# Designing a minibinder against a DUF192 domain-containing protein

A loop tryptophan, with a tyrosine beside it, was the landmark of the site studied on this DUF192 domain-containing protein. The binder was a three-helix design of 69 residues. All structures and binding effects described here were computed, not measured.

Target sequence: MAATDLKLVHVDSGKVLAATLESPRTFIGAGIGLMFRRSLPTGHGMLIDHCNGIHMLFMNFPIDAVFLDRLDRVKKVYRRLPPWYGAVWLVWGAAKVVELPAGSTEGIDLKPGEQLEFASAR

Starting binder: SPEENLLATMRLFLEELLDKVRSGRIPGAEAREIIRGMRRSYDASPLDSPRPLELFLDYIRRLEEAAAQ

In the starting model, the binder's first helix lay against target W84, Y85, L57, F58 and M35. Its second helix met target I32, F36 and N60, and the following loop and third helix also reached target W84. Each design was made from the best one so far, called the reference.

## 1. L6K + A44I

Binder L6, in helix 1, rested against target W84 and Y85, while A44, in helix 2, grazed target R38 and N60. The predicted change in binding was a decrease. The variant could not be placed reliably, so its contacts were unknown. A charged lysine may have been a poor substitute for leucine against the aromatic rings, though A44I could also have contributed.

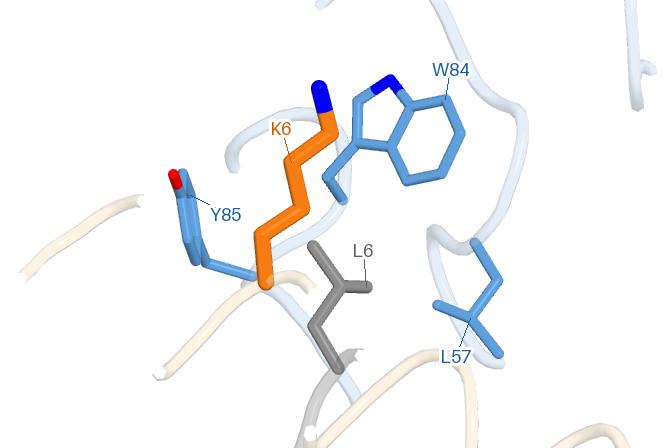
L6K beside target L57, W84 and Y85, with the old side chain in gray, the new one in orange and target residues in blue. Here and below, any dashes link polar atoms that lie close in one sampled model; some don't hold up in repeat predictions, and the text doesn't count them.

## 2. L6D + G37I

Binder L6 was changed again, along with G37, which brushed target F36 from helix 2. By prediction, binding probably deteriorated, and no dependable pose emerged. Aspartate is short and costly to strip of water, which would suit the W84 and Y85 patch of the target badly. The effect of G37I could not be separated out.

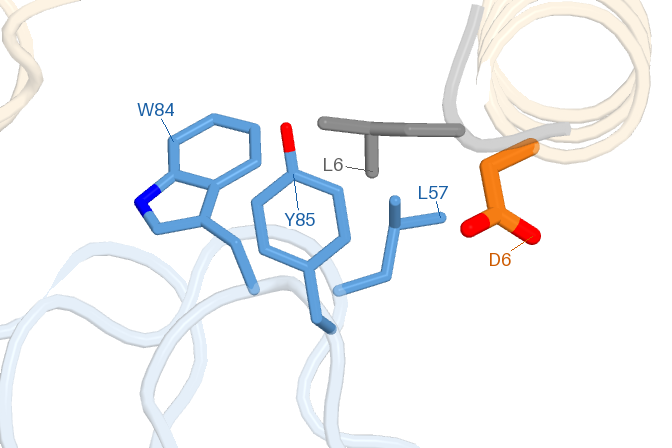
L6D near target L57, W84 and Y85, with the variant laid onto the reference's pose.

## 3. G37I + L47Y

Here the glycine near target F36 was replaced together with binder L47, a loop residue touching target W84 and Y85. With these mutations, predicted affinity fell and the placement was uncertain. Tyrosine may have been too bulky for the loop position, or the β-branched isoleucine may have sat poorly in helix 2.

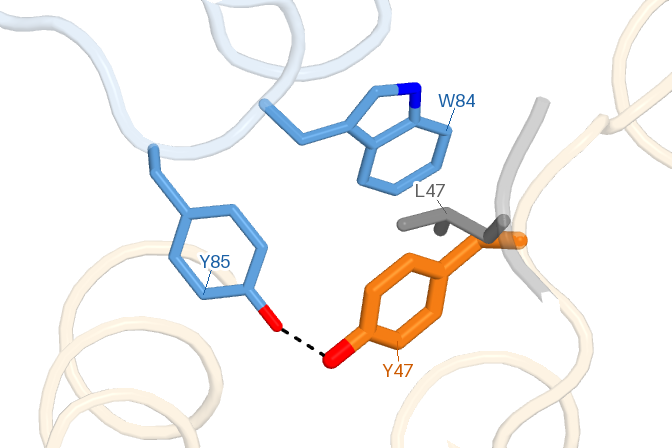
L47Y beside target W84 and Y85.

## 4. P2F + E3K + M10S + R40I

In helix 1, binder P2 touched target Y85, E3 skimmed it, and M10 reached target L57, F58 and W84. Binder R40 had no stable partner. We'd expect this variant to bind more weakly than the reference. It gave no trustworthy pose. Shrinking a central methionine to a polar serine was the obvious suspect, but only one of four.

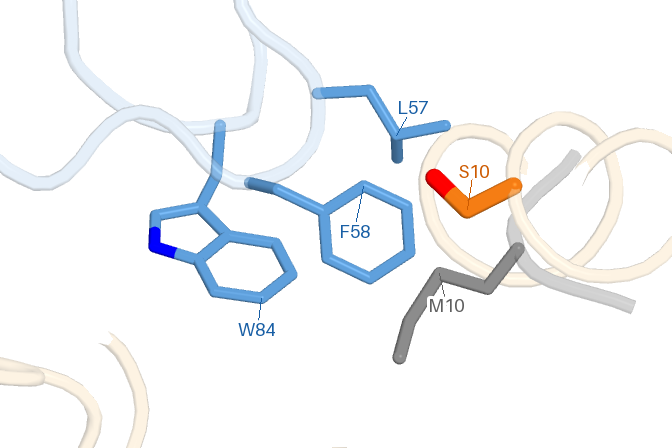
M10S near target L57, F58 and W84, with the variant laid onto the reference's pose.

## 5. P2M + N5R + E16D + D43E

Of these binder residues, only P2 held a steady contact, with target Y85. The variant performed on par with the reference in the calculation and was not kept. M2 still met target Y85, E43 just reached target R38, and R5 and D16 stayed free. Binder F13 picked up target F36 and binder E30 picked up target I28, without apparent benefit.

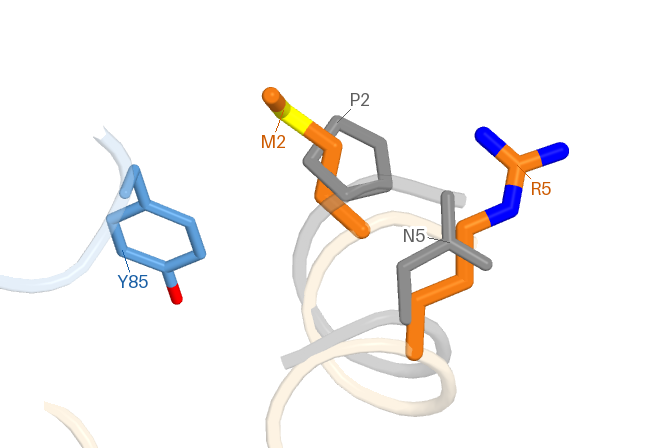
P2M and N5R, shown with target Y85.

## 6. E3L + P46Q

Binder E3 lay at the edge of target Y85, and P46, in the loop, sat against target N60 and W84. The computed change in binding was essentially none, so the reference stood. L3 remained marginal, and Q46 had no lasting contact, suggesting that the proline's contacts mattered little in this background.

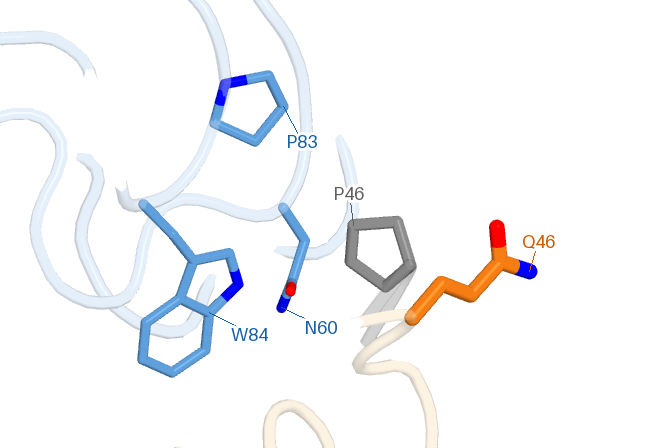
P46Q near target N60, P83 and W84.

## 7. L47V + F56L

Binder L47 touched target W84 and Y85, while F56, in helix 3, spanned target F36, F58 and W84. Predicted binding improved, and this design became the reference.

V47 kept target W84, and L56 kept target F58 and W84. Binder S41 left target F36 and lost a hydrogen bond to target N60, but now leaned on target F58 and hydrogen-bonded to its backbone. The backbone of binder A44 bonded to target N60, while binder P2 left target Y85. The smaller side chains may have let helix 2 settle differently, though neither mutation was tested alone.

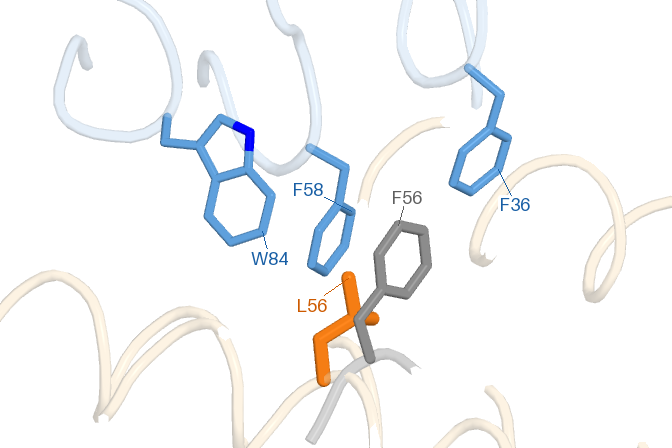
F56L among target F36, F58 and W84.

## 8. L12I + R36A

Neither binder L12, in helix 1, nor binder R36, in helix 2, had a steady target contact. With both replaced, predicted affinity held steady, and the mutations were dropped. The new residues also stayed off the interface, which probably explained the indifference. Binder P2 regained target Y85, and binder A44 lost its backbone bond to target N60.

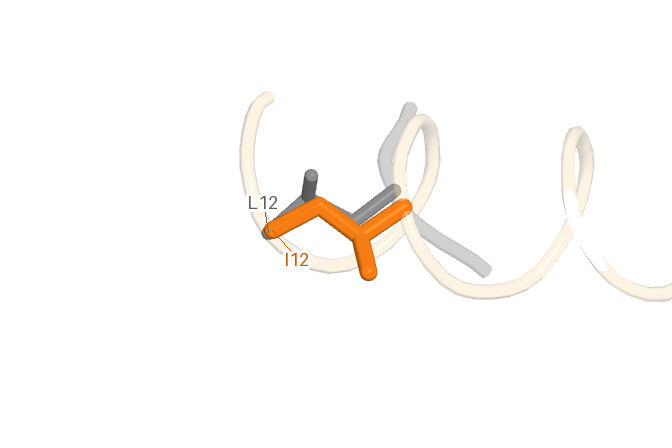
L12I, with no target residue close enough to be drawn.

## 9. N5L + D48K

Binder N5, in helix 1, and D48, in the loop, likewise lacked stable partners. We'd expect stronger binding from this variant than from the reference, which it replaced.

Neither new side chain engaged the target steadily. Binder M10 shifted from target F58 and W84 to L57, and binder L14 left target F58. Binder M38 reached that ring, and S41 recovered its hydrogen bond to target N60. These contacts did not clearly explain the gain, although leucine's greater helix propensity may have helped.

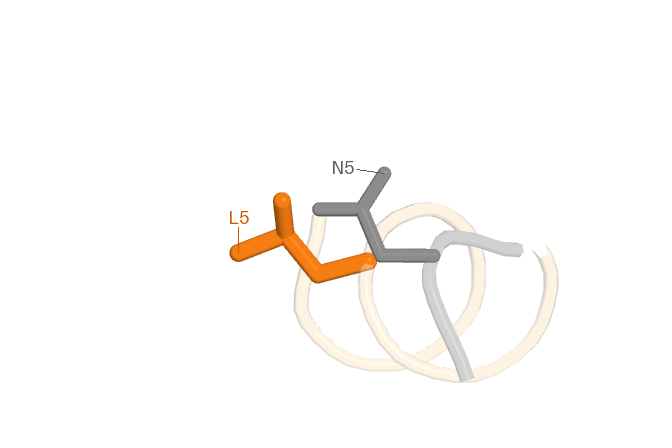
N5L, with no target residue close enough to be drawn.

## 10. K20N + I34L + G37L + D43A

Binder K20 touched target F27, I34 lay against target I32 and F36, G37 brushed target F36, and D43 was free. The variant was predicted to outperform the reference and was carried forward.

L34 and L37 both bore on target F36, while N20 and A43 made no steady contact. Binder T9 gained target H55 and binder P46 gained target P83. Binder I26 left target I28, and S41 again lost a bond to target N60. Leucine at 37 plausibly covered the phenylalanine and favored the helix more than glycine or the earlier isoleucine, but the credit belonged to the set.

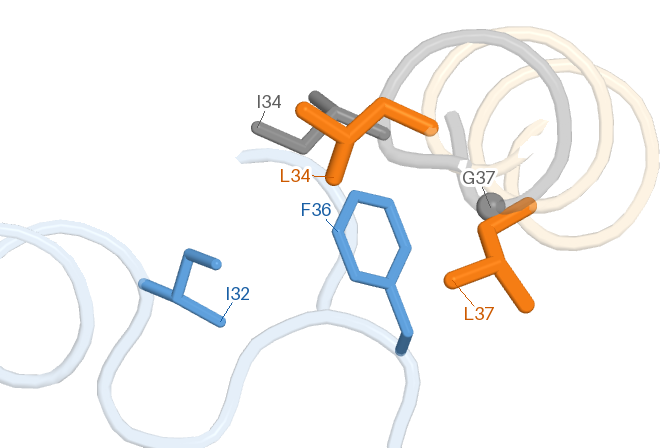
I34L and G37L beside target I32 and F36.

## 11. L6Y + V47A

In the new reference, binder L6 and V47 both contacted target W84 and Y85. The predicted change was a large decrease in binding, with no reliable pose. Tyrosine may have crowded the aromatic pair from one side while alanine left it undercovered on the other.

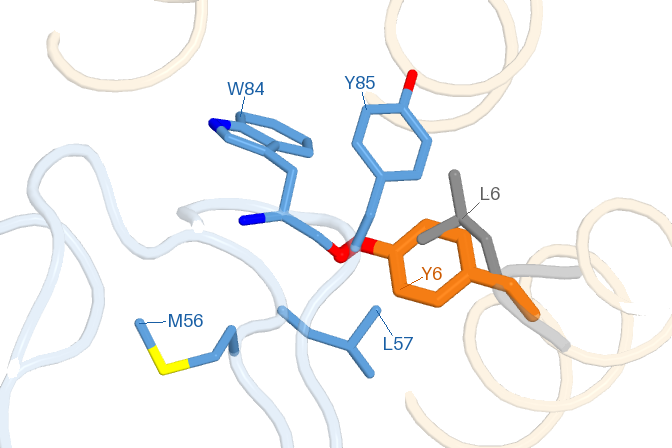
L6Y near target M56, L57, W84 and Y85.

## 12. L6V + T9L

Binder L6 sat on target W84 and Y85, and T9, a helical turn along, met target H55 and L57. Modelled binding deteriorated. V6 still touched both rings, while L9 kept target L57 and exchanged H55 for W89. Binder P2 reached target Y85, and binder R40 bonded to the backbone of target F36. Valine may have filled the space less well than leucine, or the loss of threonine against the histidine may have been costly.

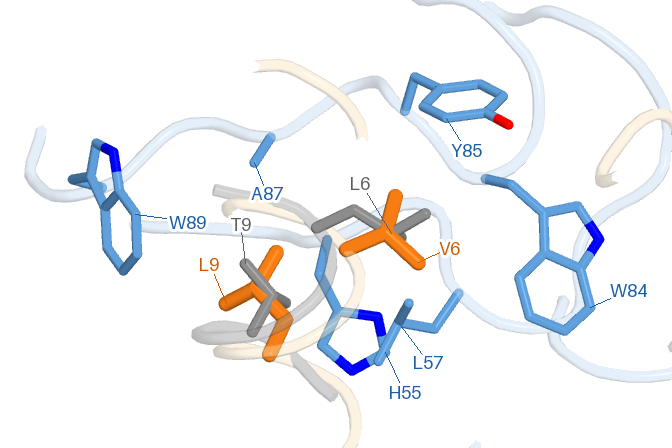
L6V and T9L among target H55, L57, W84, Y85 and W89.

## 13. T9L + S45H

Binder T9, against target H55 and L57, was now changed along with S45, a loop residue touching target W84. Predicted affinity fell sharply, and the binder's position became uncertain. Since T9L had allowed a defined pose in design 12, suspicion fell on fitting a histidine ring beside the tryptophan, though T9L may have added to the loss.

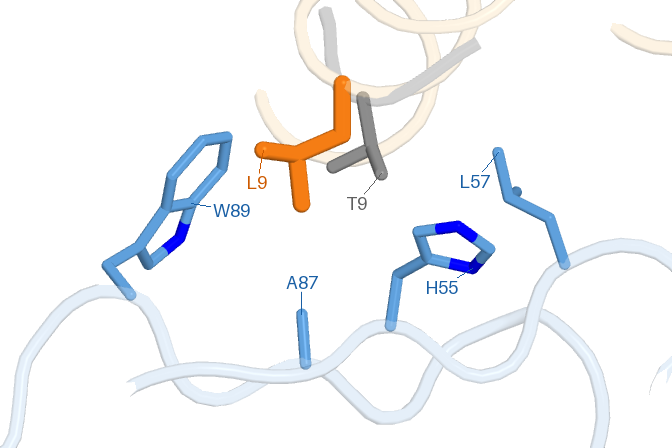
T9L near target H55, L57, A87 and W89, with the variant laid onto the reference's pose.

## 14. F13M + S45Y

Binder F13 reached from helix 1 to target M35, L57 and F58, and S45 adjoined target W84. We'd expect far weaker binding than the reference's. No convincing placement was found. Flexible methionine may have replaced the broad phenyl ring poorly, and tyrosine, like histidine, may have been too large at 45.

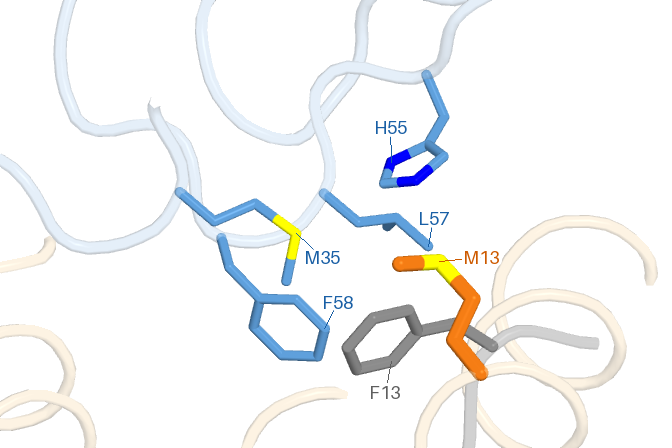
F13M among target M35, H55, L57 and F58.

## 15. F13M + R25A + M38L + A44I

Besides F13, on target M35, L57 and F58, this design changed binder M38, which contacted target F36 and F58. Binder R25 and A44 only skimmed target I28 and N60, respectively. The variant performed far worse than the reference in the calculation, and its pose was unresolved. F13M and A44I had each appeared in an earlier setback, but never alone, so the cause remained open.

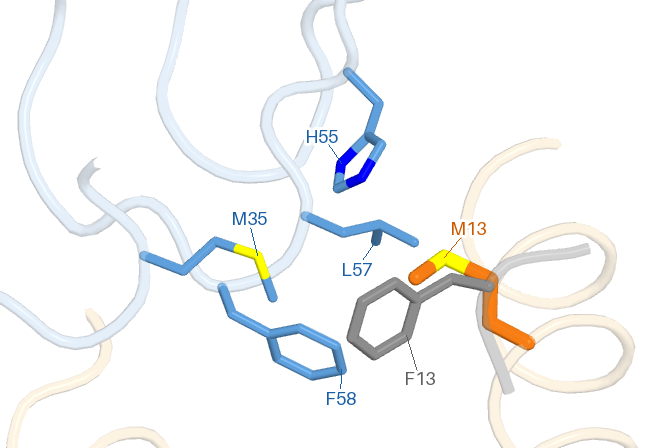
F13M in this variant, with target M35, H55, L57 and F58.

## 16. L34I + M38A

In helix 2, binder L34 touched target F36, and M38 touched target F36 and F58. The predicted change in binding was a decrease. I34 kept target F36 and regained I32, and A38 still neighbored both phenylalanines, but binder P46 lost target W84. Alanine probably buried less of the rings than methionine, although the return to isoleucine may also have counted.

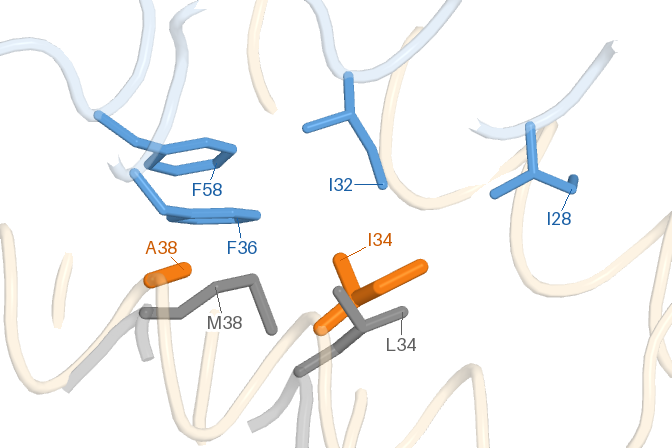
M38A and L34I near target I28, I32, F36 and F58.

## The resulting binder

Design 10 was the best overall, with a confidently modelled interface and far better predicted binding than the start. It carried N5L + K20N + I34L + G37L + D43A + L47V + D48K + F56L.

Final binder: SPEELLLATMRLFLEELLDNVRSGRIPGAEARELIRLMRRSYAASPVKSPRPLELLLDYIRRLEEAAAQ

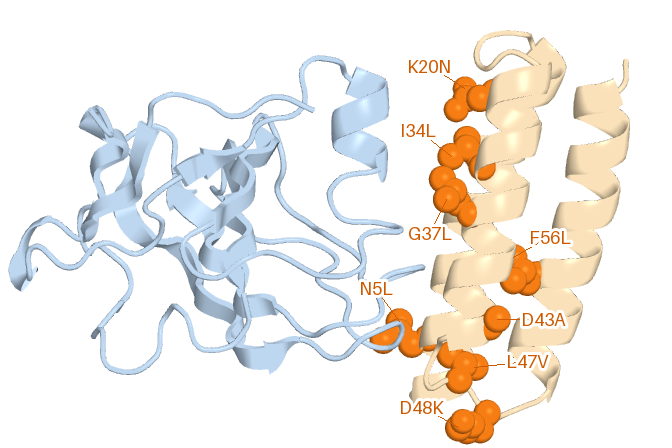
The final complex, with the target in pale blue, the binder in pale orange and side chains that differ from the start as orange spheres.

## What the predictions favor

The predictions favored mostly nonpolar side chains of well-matched size over this aromatic surface. Because mutations always came in groups, each individual preference is an inference.

Target W84 and Y85 were best served by binder L6 and V47, with Y42, S45 and P46 also around the tryptophan. In helix 1, binder T9 met target H55 and L57, M10 met target L57, and F13 covered target M35, L57 and F58. Binder L5 reached target W89 in the final model. Target F36 took binder L34, L37 and M38, while target F58 also took M38 and L56. Binder S41 supplied the polar anchor, hydrogen-bonding to the backbone of target F58 and, through its own backbone, to target N60.

On the binder, the predictions argue against charge or a change of size at 6, rings at 45, and tyrosine or alanine at 47. They also argue for leaving T9, M10, F13 and M38 alone, and for avoiding isoleucine at 37 and 44.